The target is a 4-fold beta flower domain-containing protein from Staphylococcus.

Target sequence: MNFYDRNGNATAYTEDNTHVYLFNGKAVVYFQCNKVYGFNGSHLGWFENGCIRDLKGKCVMFSSKASGGPIKPIKNKAPGKNIKEDMPIKKNRKQVKIKNIYHIAWSRLSGIDFLLQGV

Starting antibody Fv, numbered sequentially along each chain: VH: EVQLVESGAEVKKPGSSVKVSCKASGGSFSNAMFSWVRQAPGQGLEWMGRIVVKAGDTRYAQKFQGRVTITADESTSTAYMELSSLRSEDTAVYYCAREDLDTSVDGMAYWGQGTTVTVSS VL: QSALTQPASVSGSLGQSVTISCTGTSSDYRPNPPVSWYQQHPGKAPNLMIYDNKRSPGVSNRFSGSKSGNTASLTISGLQAEDEADYYCSSVLKTDVEVFGGGTKLTVL

Predicted starting complex, target first:
């Protein structure tokens, strides 16, 4: 499952519906239920209805299963997947942020800037 | 309550560099995005770039690409902007501005007082 | 042109309403880009008034934002002397770079 940014570029992917990788092979975030965590333990947002949302409830990235949220661009061809790097050790999860209501706008964060908060 | 305090005014010669600091207090520094916005005398606002503190990643306006470097230091809760190869056209007030990424407000809600940089021979 | 276009100045009388326009014409912008509005009094830092058609906390309900097509509008009703300031719109390019409009000087007559 690929995650596409607001420009339609594939930014990341998951193969086990839990761990999210950049196409260079680096693991960047993981899902705990519908919560998005960095490996540094930060709660970064939510994964629901095929969309990764930021803490403001705005869509950052979408998958092919996305429903609701902003109008999606045409998906560009995804890059090739490099060999996965070793998965980092998951640090203790920090406090879950208050869940904001579903928003129809795009996040001000790019997909890559959102994901790098977890590193 | 979030407050941003910038470093003092600077006078620079052409070809030199300037580094302006923005000390933040209140809120969560790590959950912030800092932008730098300048204003030449009698002119409008000009966005220069920004950093997402937790990501360490930056975006710069094309005009400043290659001359501006924006950094953040979580240990001191301070954001920095460095502008190199200064020209007289870089004479301006330089503002730091902050957006909190964990609130519903979607914009630069907090501003420093501005730092005057004068570039003269 | 890659900048947001604003009128250079607008004027209105005390108690009346004015509208400031902000038009993006470049293909460099995101589809349906968010628009924010900033107020700046002389010698002061800008102040966020409107973000994506919502009022910033503490901003009077005399200020409202709207968007239609490629044009965003800031409307100020019940004009007061303190509303005399410069007003800037801003939005985001596809490259995640922000841009400001050229600014509009509001004069209260």
């Amino acid at each position: 499952m690929n995650f596409y940014d607001r420009n339609g570029n594939a930014t990341a992917y998951t193969e086990d519906n839990t761990h999210v990788y950049l196409f260079n092979g680096k693991a960047v975030v993981y899902f705990q239920c519908n919560k998005v965590y960095g490996f540094n333990g930060s709660h970064l947002g939510w994964f629901e209805n095929g969309c990764i949302r930021d803490l403001k409830g705005k869509c950052v990235m979408f998958s092919s299963k996305a429903s609701g949220g902003p109008i999606k661009p045409i998906k560009n061809k995804a890059p090739g997947k490099n060999i996965k790097e070793d998965m980092p050790i998951k640090k203790n999860r920090k406090q879950v942020k208050i869940k904001n209501i579903y928003h129809i706008a795009w996040s001000r964060l790019s997909g890559i800037d959102f994901l790098l908060q977890g590193v | 309550e979030v407050q941003l305090v910038e470093s003092g005014a600077e006078v620079k010669k052409p070809g030199s560099s300037v580094k302006v600091s923005c000390k933040a207090s209140g809120g969560s520094f790590s959950n912030a995005m800092f932008s730098w916005v300048r204003q030449a005398p009698g002119q409008g606002l000009e966005w220069m770039g920004r950093i997402v503190v937790k990501a360490g990643d930056t975006r710069y306006a094309q005009k400043f690409q290659g001359r501006v470097t924006i950094t953040a230091d979580e240990s001191t809760s301070t954001a920095y902007m460095e502008l190199s190869s200064l020209r007289s056209e870089d004479t301006a007030v330089y503002y730091c501005a902050r957006e909190d990424l964990d609130t519903s407000v979607d914009g630069m809600a907090y501003w420093g007082q501005g730092t005057t940089v004068t570039v003269s021979s | 042109q890659s900048a947001l276009t604003q009128p250079a100045s607008v004027s209105g009388s005390l108690g009346q309403s004015v509208t400031i326009s902000c038009t993006g014409t470049s293909s460099d912008y995101r589809p349906n880009p968010p628009v924010s509005w900033y107020q700046q009094h002389p010698g002061k830092a800008p102040n966020l008034m409107i973000y994506d058609n919502k009022r910033s906390p503490g901003v009077s309900n005399r200020f409202s934002g709207s968007k239609s097509g490629n044009t965003a509008s800031l409307t100020i009703s019940g004009l007061q002397a303190e509303d005399e300031a410069d007003y800037y719109c801003s939005s985001v390019l596809k490259t995640d770079v922000e841009v400001f409009g050229g600014g509009t000087k509001l004069t209260v007559l």

Nothing here is measured; all structures and effects on binding are predicted.

## Round 1: H:S104→P

The swap under evaluation is H:S104→P, and the result is a tighter predicted binder than the starting design. (H: and L: mark the binder's heavy and light chains; target residues carry no prefix.)

This CDR-H3 serine has no stable contact, and proline only grazes K56 and N100. Elsewhere, H:D102 settles against L55, while L:R30 loses a hydrogen bond to the S107 backbone. The contacts explain little, though proline may stiffen the loop in a useful shape. This variant becomes the parent, the best design so far, on which new swaps are made.

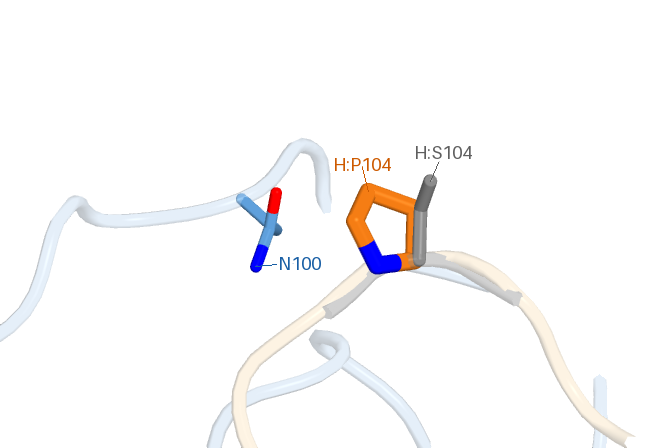
H:S104→P near target N100, with the old side chain gray, the new one orange and the target blue. These views use one predicted model apiece and draw its polar contacts as dashes; the text goes by what most predictions agree on, which may be fewer bonds.

## Round 2: H:A55→I/H:D102→I

Under H:A55→I/H:D102→I, predicted affinity falls far below the parent's. In CDR-H2, H:A55 rests against the helical residues L116 and Q117. In CDR-H3, H:D102 touches L55 and forms a salt bridge with K97. The variant cannot be placed reliably on the target, so crowding at the helix and loss of the charge pair are only possible explanations. Neither swap is kept.

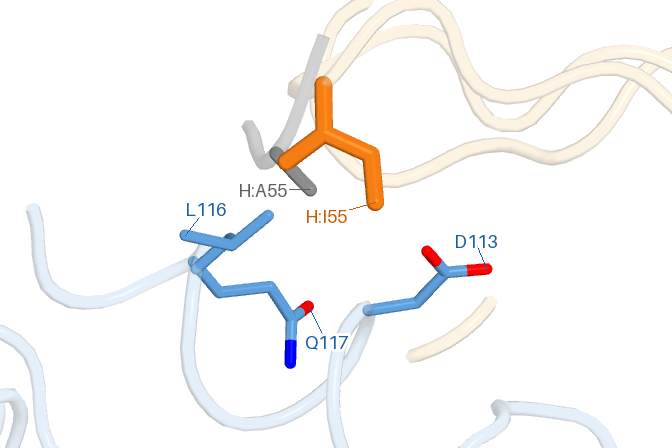
H:A55→I with target D113, L116 and Q117.

## Round 3: H:E99→Y/H:L101→D

Once H:E99→Y/H:L101→D is introduced, the design becomes a much weaker predicted binder. In the parent's CDR-H3, H:E99 pairs with both K56 and R108, and H:L101 lies against L109. No trustworthy structure emerges for the variant. Removing an acid from two basic partners and setting a charge beside a leucine could each be costly. The parent stays.

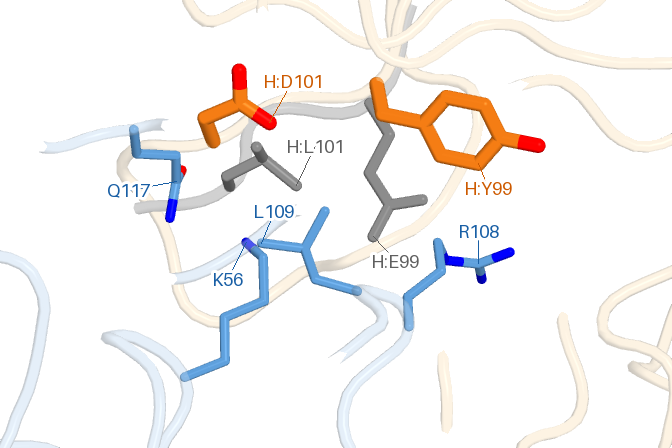
H:E99→Y/H:L101→D with target K56, R108, L109 and Q117.

## Round 4: H:A55→W

What H:A55→W does to predicted binding, relative to the parent, is reduce it. Tryptophan meets S110 instead of L116 and Q117, and the binder shifts. H:R50 and H:R59 lose their salt bridges to D113 and H:K54 leaves Q117, although H:P104 gains a backbone hydrogen bond to N100. The large ring probably cannot fit where alanine meets the helix, and the swap is dropped.

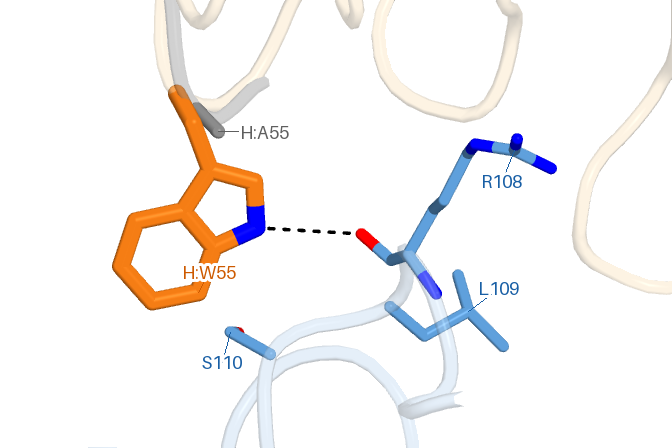
H:A55→W with target R108, L109 and S110, the old binder overlaid on the new pose.

## Round 5: H:D106→S/L:E98→R

The binder is altered by H:D106→S/L:E98→R, and its modelled grip loosens sharply. In the parent, H:D106 of CDR-H3 forms salt bridges with K56, K58 and R108, while L:E98 of CDR-L3 also pairs with R108. The variant has no dependable pose. Taking two acids away from this basic patch and adding an arginine plausibly turns attraction into repulsion. Both swaps are discarded.

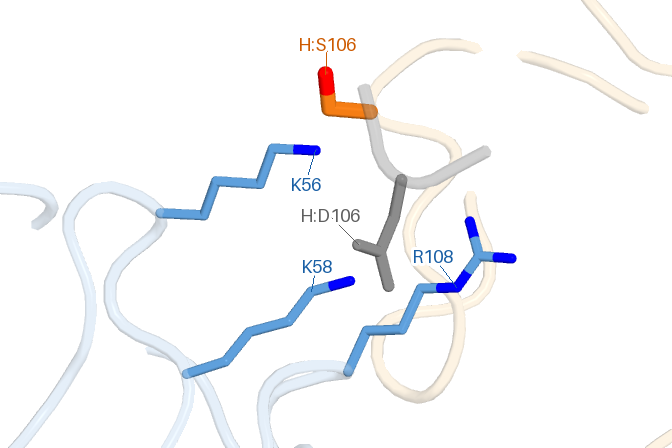
H:D106→S with target K56, K58 and R108.

## Round 6: H:D102→I

Here H:D102→I is evaluated alone, and the result is predicted to bind about as tightly as the parent. The salt bridge to K97 gives way to glancing contacts with L55, K56, K97 and N100, and H:V52 comes against D113. That bridge therefore seems dispensable, which points to H:A55→I, or the combination, as the trouble in round 2. The parent keeps its aspartate.

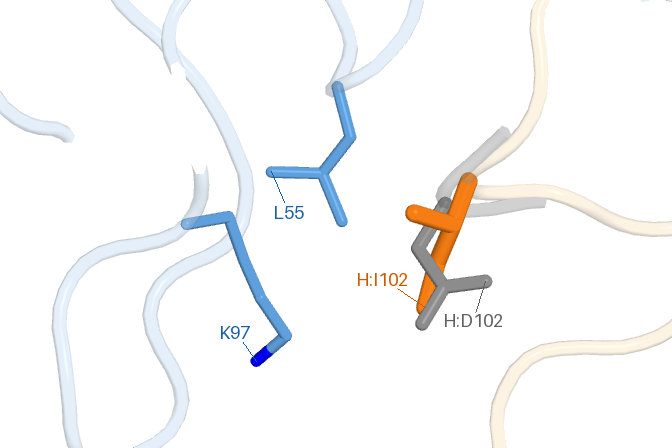
H:D102→I with target L55 and K97.

## Round 7: H:D106→G

Under H:D106→G, computed affinity drops steeply. Glycine gives up the salt bridges to K56, K58 and R108 and merely brushes K56. The binder slides, bringing H:M33 to R108 and H:P104 to L55 and N100, but separating H:R50 from D113, H:K54 from Q117 and H:A55 from L116. The aspartate, which is retained, appears to anchor the wider interface; glycine's flexibility may add to the loss.

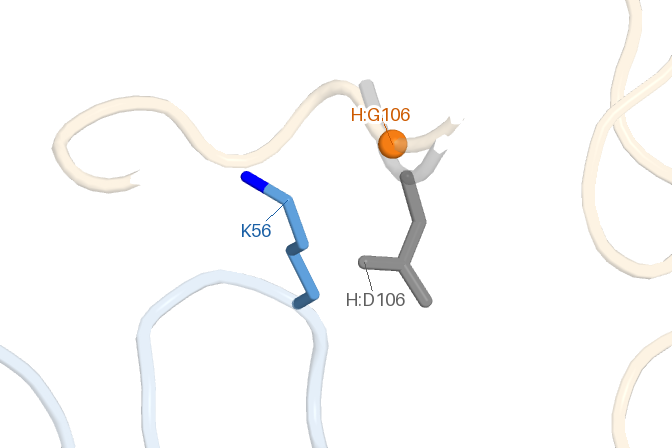
H:D106→G with target K56, the old binder overlaid on the new pose.

## Round 8: L:R30→N/L:N32→Q

Once L:R30→N/L:N32→Q is introduced into CDR-L1, the design becomes a tighter predicted binder. L:R30 presses its positive charge close to R6, whereas the neutral asparagine hydrogen-bonds to N7. L:N32 has no lasting partner, whereas glutamine lies against W106 and hydrogen-bonds to it. Elsewhere, H:D102 leaves L55. Relieved repulsion and new contacts may both help, so neither swap takes sole credit. Both enter the parent.

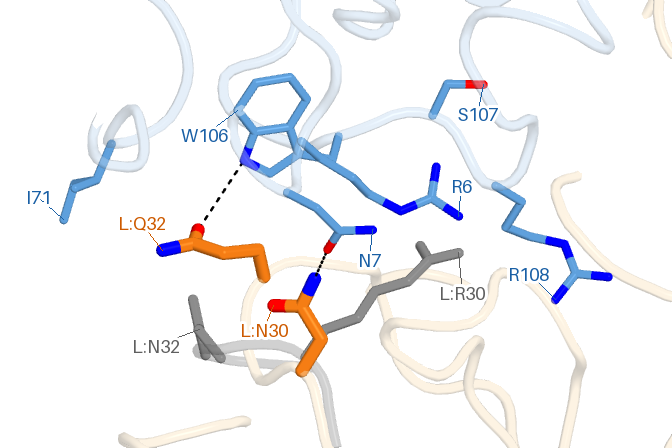
L:R30→N/L:N32→Q with target R6, N7, I71, W106, S107 and R108.

## Round 9: H:D106→W

What H:D106→W does to modelled binding is weaken it. The binder adopts a different pose, with tryptophan against K56, N100 and H103 in place of the salt bridges to K56, K58 and R108. A bulky side chain, like none at all, seems unable to stand in for the negative charge. The parent is unchanged.

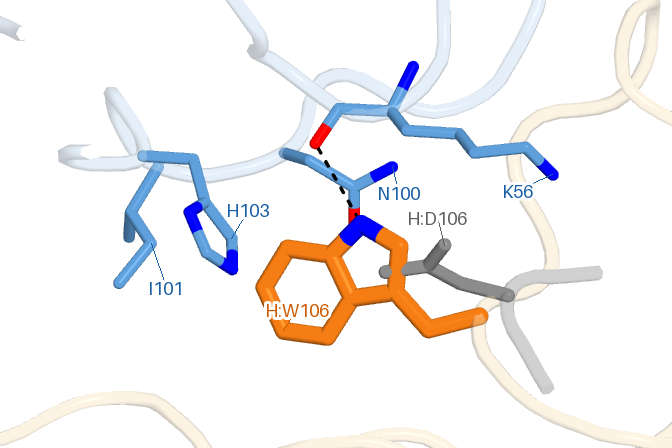
H:D106→W with target K56, N100, I101 and H103, the old binder overlaid on the new pose.

## Round 10: L:D96→K

The binder is altered by L:D96→K, which greatly loosens its predicted grip. This CDR-L3 aspartate forms a salt bridge with R6 and touches S110. Lysine preserves only the S110 contact, while H:D102 returns to L55. The likely cost is a positive charge where R6 had a negative partner. The swap is rejected.

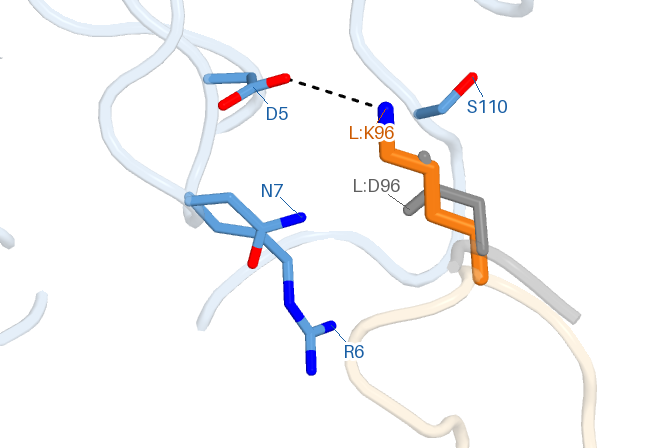
L:D96→K with target D5, R6, N7 and S110.

## Round 11: L:P33→I

It is L:P33→I that is evaluated, and the result is expected to bind more tightly than the parent. Proline at this CDR-L1 position touches only R6; isoleucine also reaches W106, whose ring suits a nonpolar neighbour. L:Q32 trades its packing against W106 for P70 and I71 and hydrogen-bonds to the I71 backbone, while H:D106 loses its packing against K58. Added hydrophobic contact and a repositioned neighbour probably explain the gain. This is the new parent.

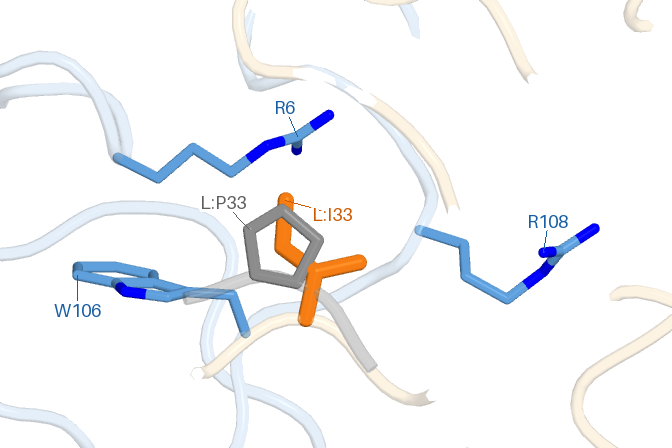
L:P33→I with target R6, W106 and R108.

## Round 12: L:Q32→I/L:I33→Y

Under L:Q32→I/L:I33→Y, predicted affinity goes down by a wide margin. L:I32 touches W106 but lacks glutamine's contacts with P70 and I71 and its main-chain hydrogen bond to W106. L:Y33 stays on R6 and hydrogen-bonds to N7, but leaves W106. L:P34 also loses A105, although H:D106 regains its packing against K58. Together the swaps seem to unseat CDR-L1, and neither is carried forward.

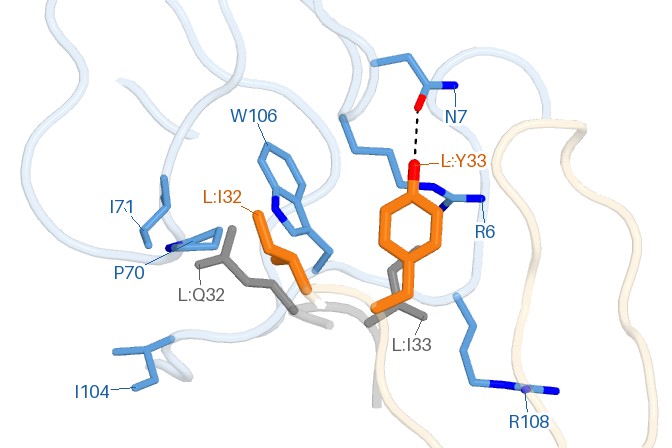
L:Q32→I/L:I33→Y with target R6, N7, P70, I71, I104, W106 and R108.

## Round 13: L:I33→M

Once L:I33→M is introduced, the design becomes neither a tighter nor a weaker predicted binder. Methionine lies against R6 and W106 just as isoleucine does. A medium-sized nonpolar side chain apparently matters more here than its exact shape. Isoleucine remains in the parent.

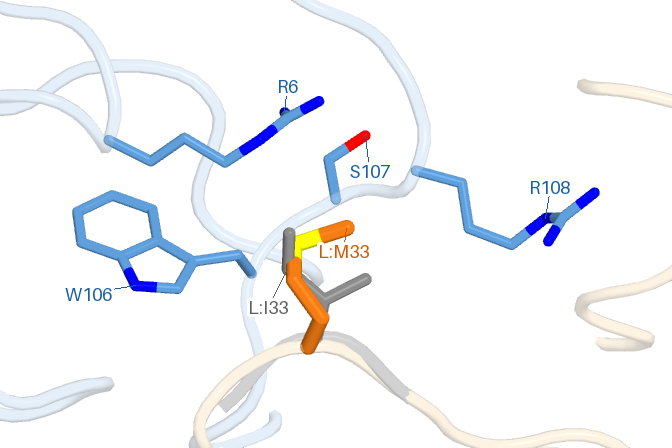
L:I33→M with target R6, W106, S107 and R108.

## Round 14: H:K54→L/L:Q32→L

What H:K54→L/L:Q32→L does to computed binding is essentially nothing. In CDR-H2, H:L54 keeps the Q117 contact but loses lysine's hydrogen bond to S42. L:L32 gives up P70 and the hydrogen bond to I71, yet nestles against I71 and W106 and preserves the main-chain bond to W106. H:E99 also loses packing against R108. Nonpolar contact may offset the missing hydrogen bonds, or the swaps may cancel each other. The parent stands.

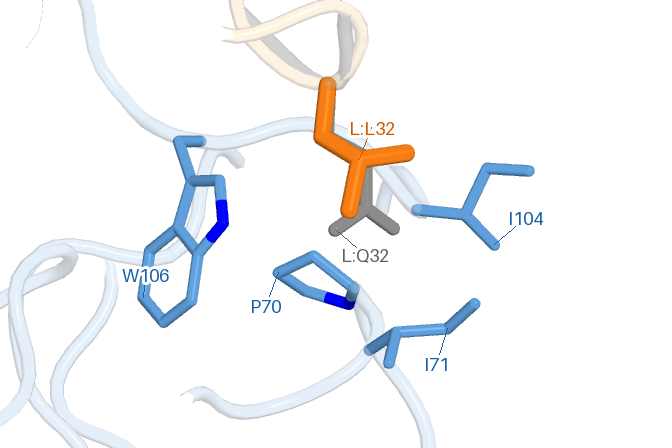
L:Q32→L with target P70, I71, I104 and W106.

## Round 15: H:L101→W/H:P104→L

The binder is altered by H:L101→W/H:P104→L, and its predicted grip loosens. H:W101 leaves L109 for L44, L55 and Q117, hydrogen-bonding to the last, and H:L104 rests on N100. H:V52 and H:A55 lose Q117 and H:K54 loses S42, while H:V52 gains D113 and L:D52 packs against K58. Tryptophan may displace CDR-H2 from Q117, and removing proline may slacken CDR-H3. The pair is set aside.

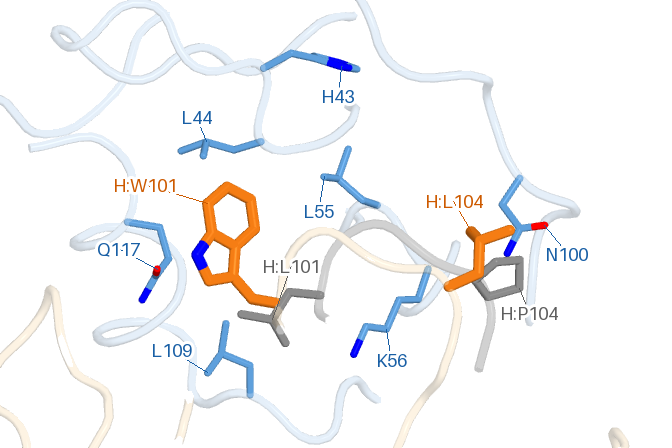
H:L101→W/H:P104→L with target L44, L55, N100, L109, Q117 and nearby residues.

## Round 16: L:I33→E

The swap being evaluated is L:I33→E, and the result is a far looser predicted binder than the parent. Glutamate stays against R6 and even forms a salt bridge with it, but loses W106. The new charge pair apparently cannot repay the lost hydrophobic contact and the cost of drawing a carboxylate out of water. The swap is not kept.

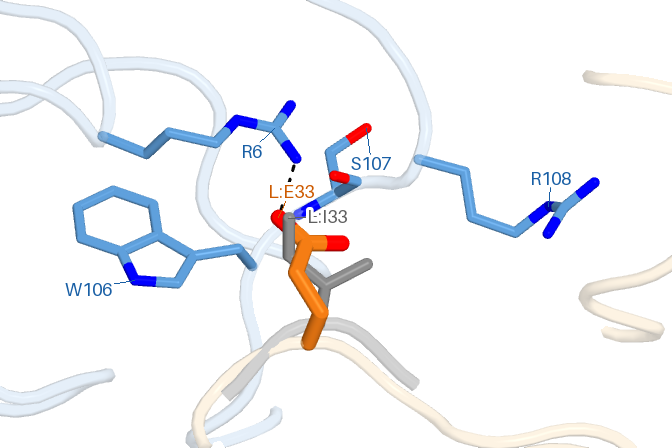
L:I33→E with target R6, W106, S107 and R108.

## What the predictions favor

The best design comes from round 11. It carries H:S104→P/L:R30→N/L:N32→Q/L:P33→I and is predicted to bind far better than the start, with a confidently modelled interface.

Its sequence: VH: EVQLVESGAEVKKPGSSVKVSCKASGGSFSNAMFSWVRQAPGQGLEWMGRIVVKAGDTRYAQKFQGRVTITADESTSTAYMELSSLRSEDTAVYYCAREDLDTPVDGMAYWGQGTTVTVSS VL: QSALTQPASVSGSLGQSVTISCTGTSSDYNPQIPVSWYQQHPGKAPNLMIYDNKRSPGVSNRFSGSKSGNTASLTISGLQAEDEADYYCSSVLKTDVEVFGGGTKLTVL

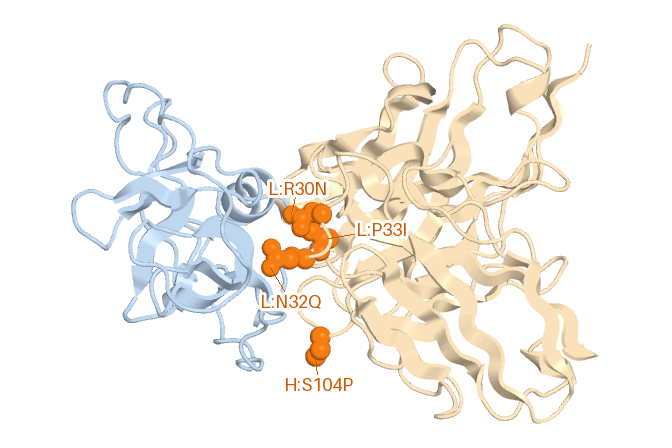
The whole final complex, with the target pale blue, the binder pale orange and side chains that differ from the start as orange spheres.

The predictions favor acids facing the target's basic residues: H:D106 at the patch formed by K56, K58 and R108, and L:D96 at R6. H:E99 and L:E98 serve the same basic patch, though each is changed only alongside another swap. Not every salt bridge counts equally, since H:D102 tolerates isoleucine.

At the target's helix, the models prefer a small side chain at H:55, which leaves H:R50 and H:R59 paired with D113. In CDR-H3 they favor proline over serine at H:104 and, on evidence from paired swaps only, leucine at H:101 against L109.

In CDR-L1, they favor isoleucine or methionine at L:33 against W106. Less certainly, they favor a neutral residue at L:30 and glutamine or leucine at L:32, both of which keep the main-chain bond to W106. The changes to avoid are positive charge near R6, loss of the acid at H:106, bulk at H:55, and an acid at L:33, even when it gains a salt bridge.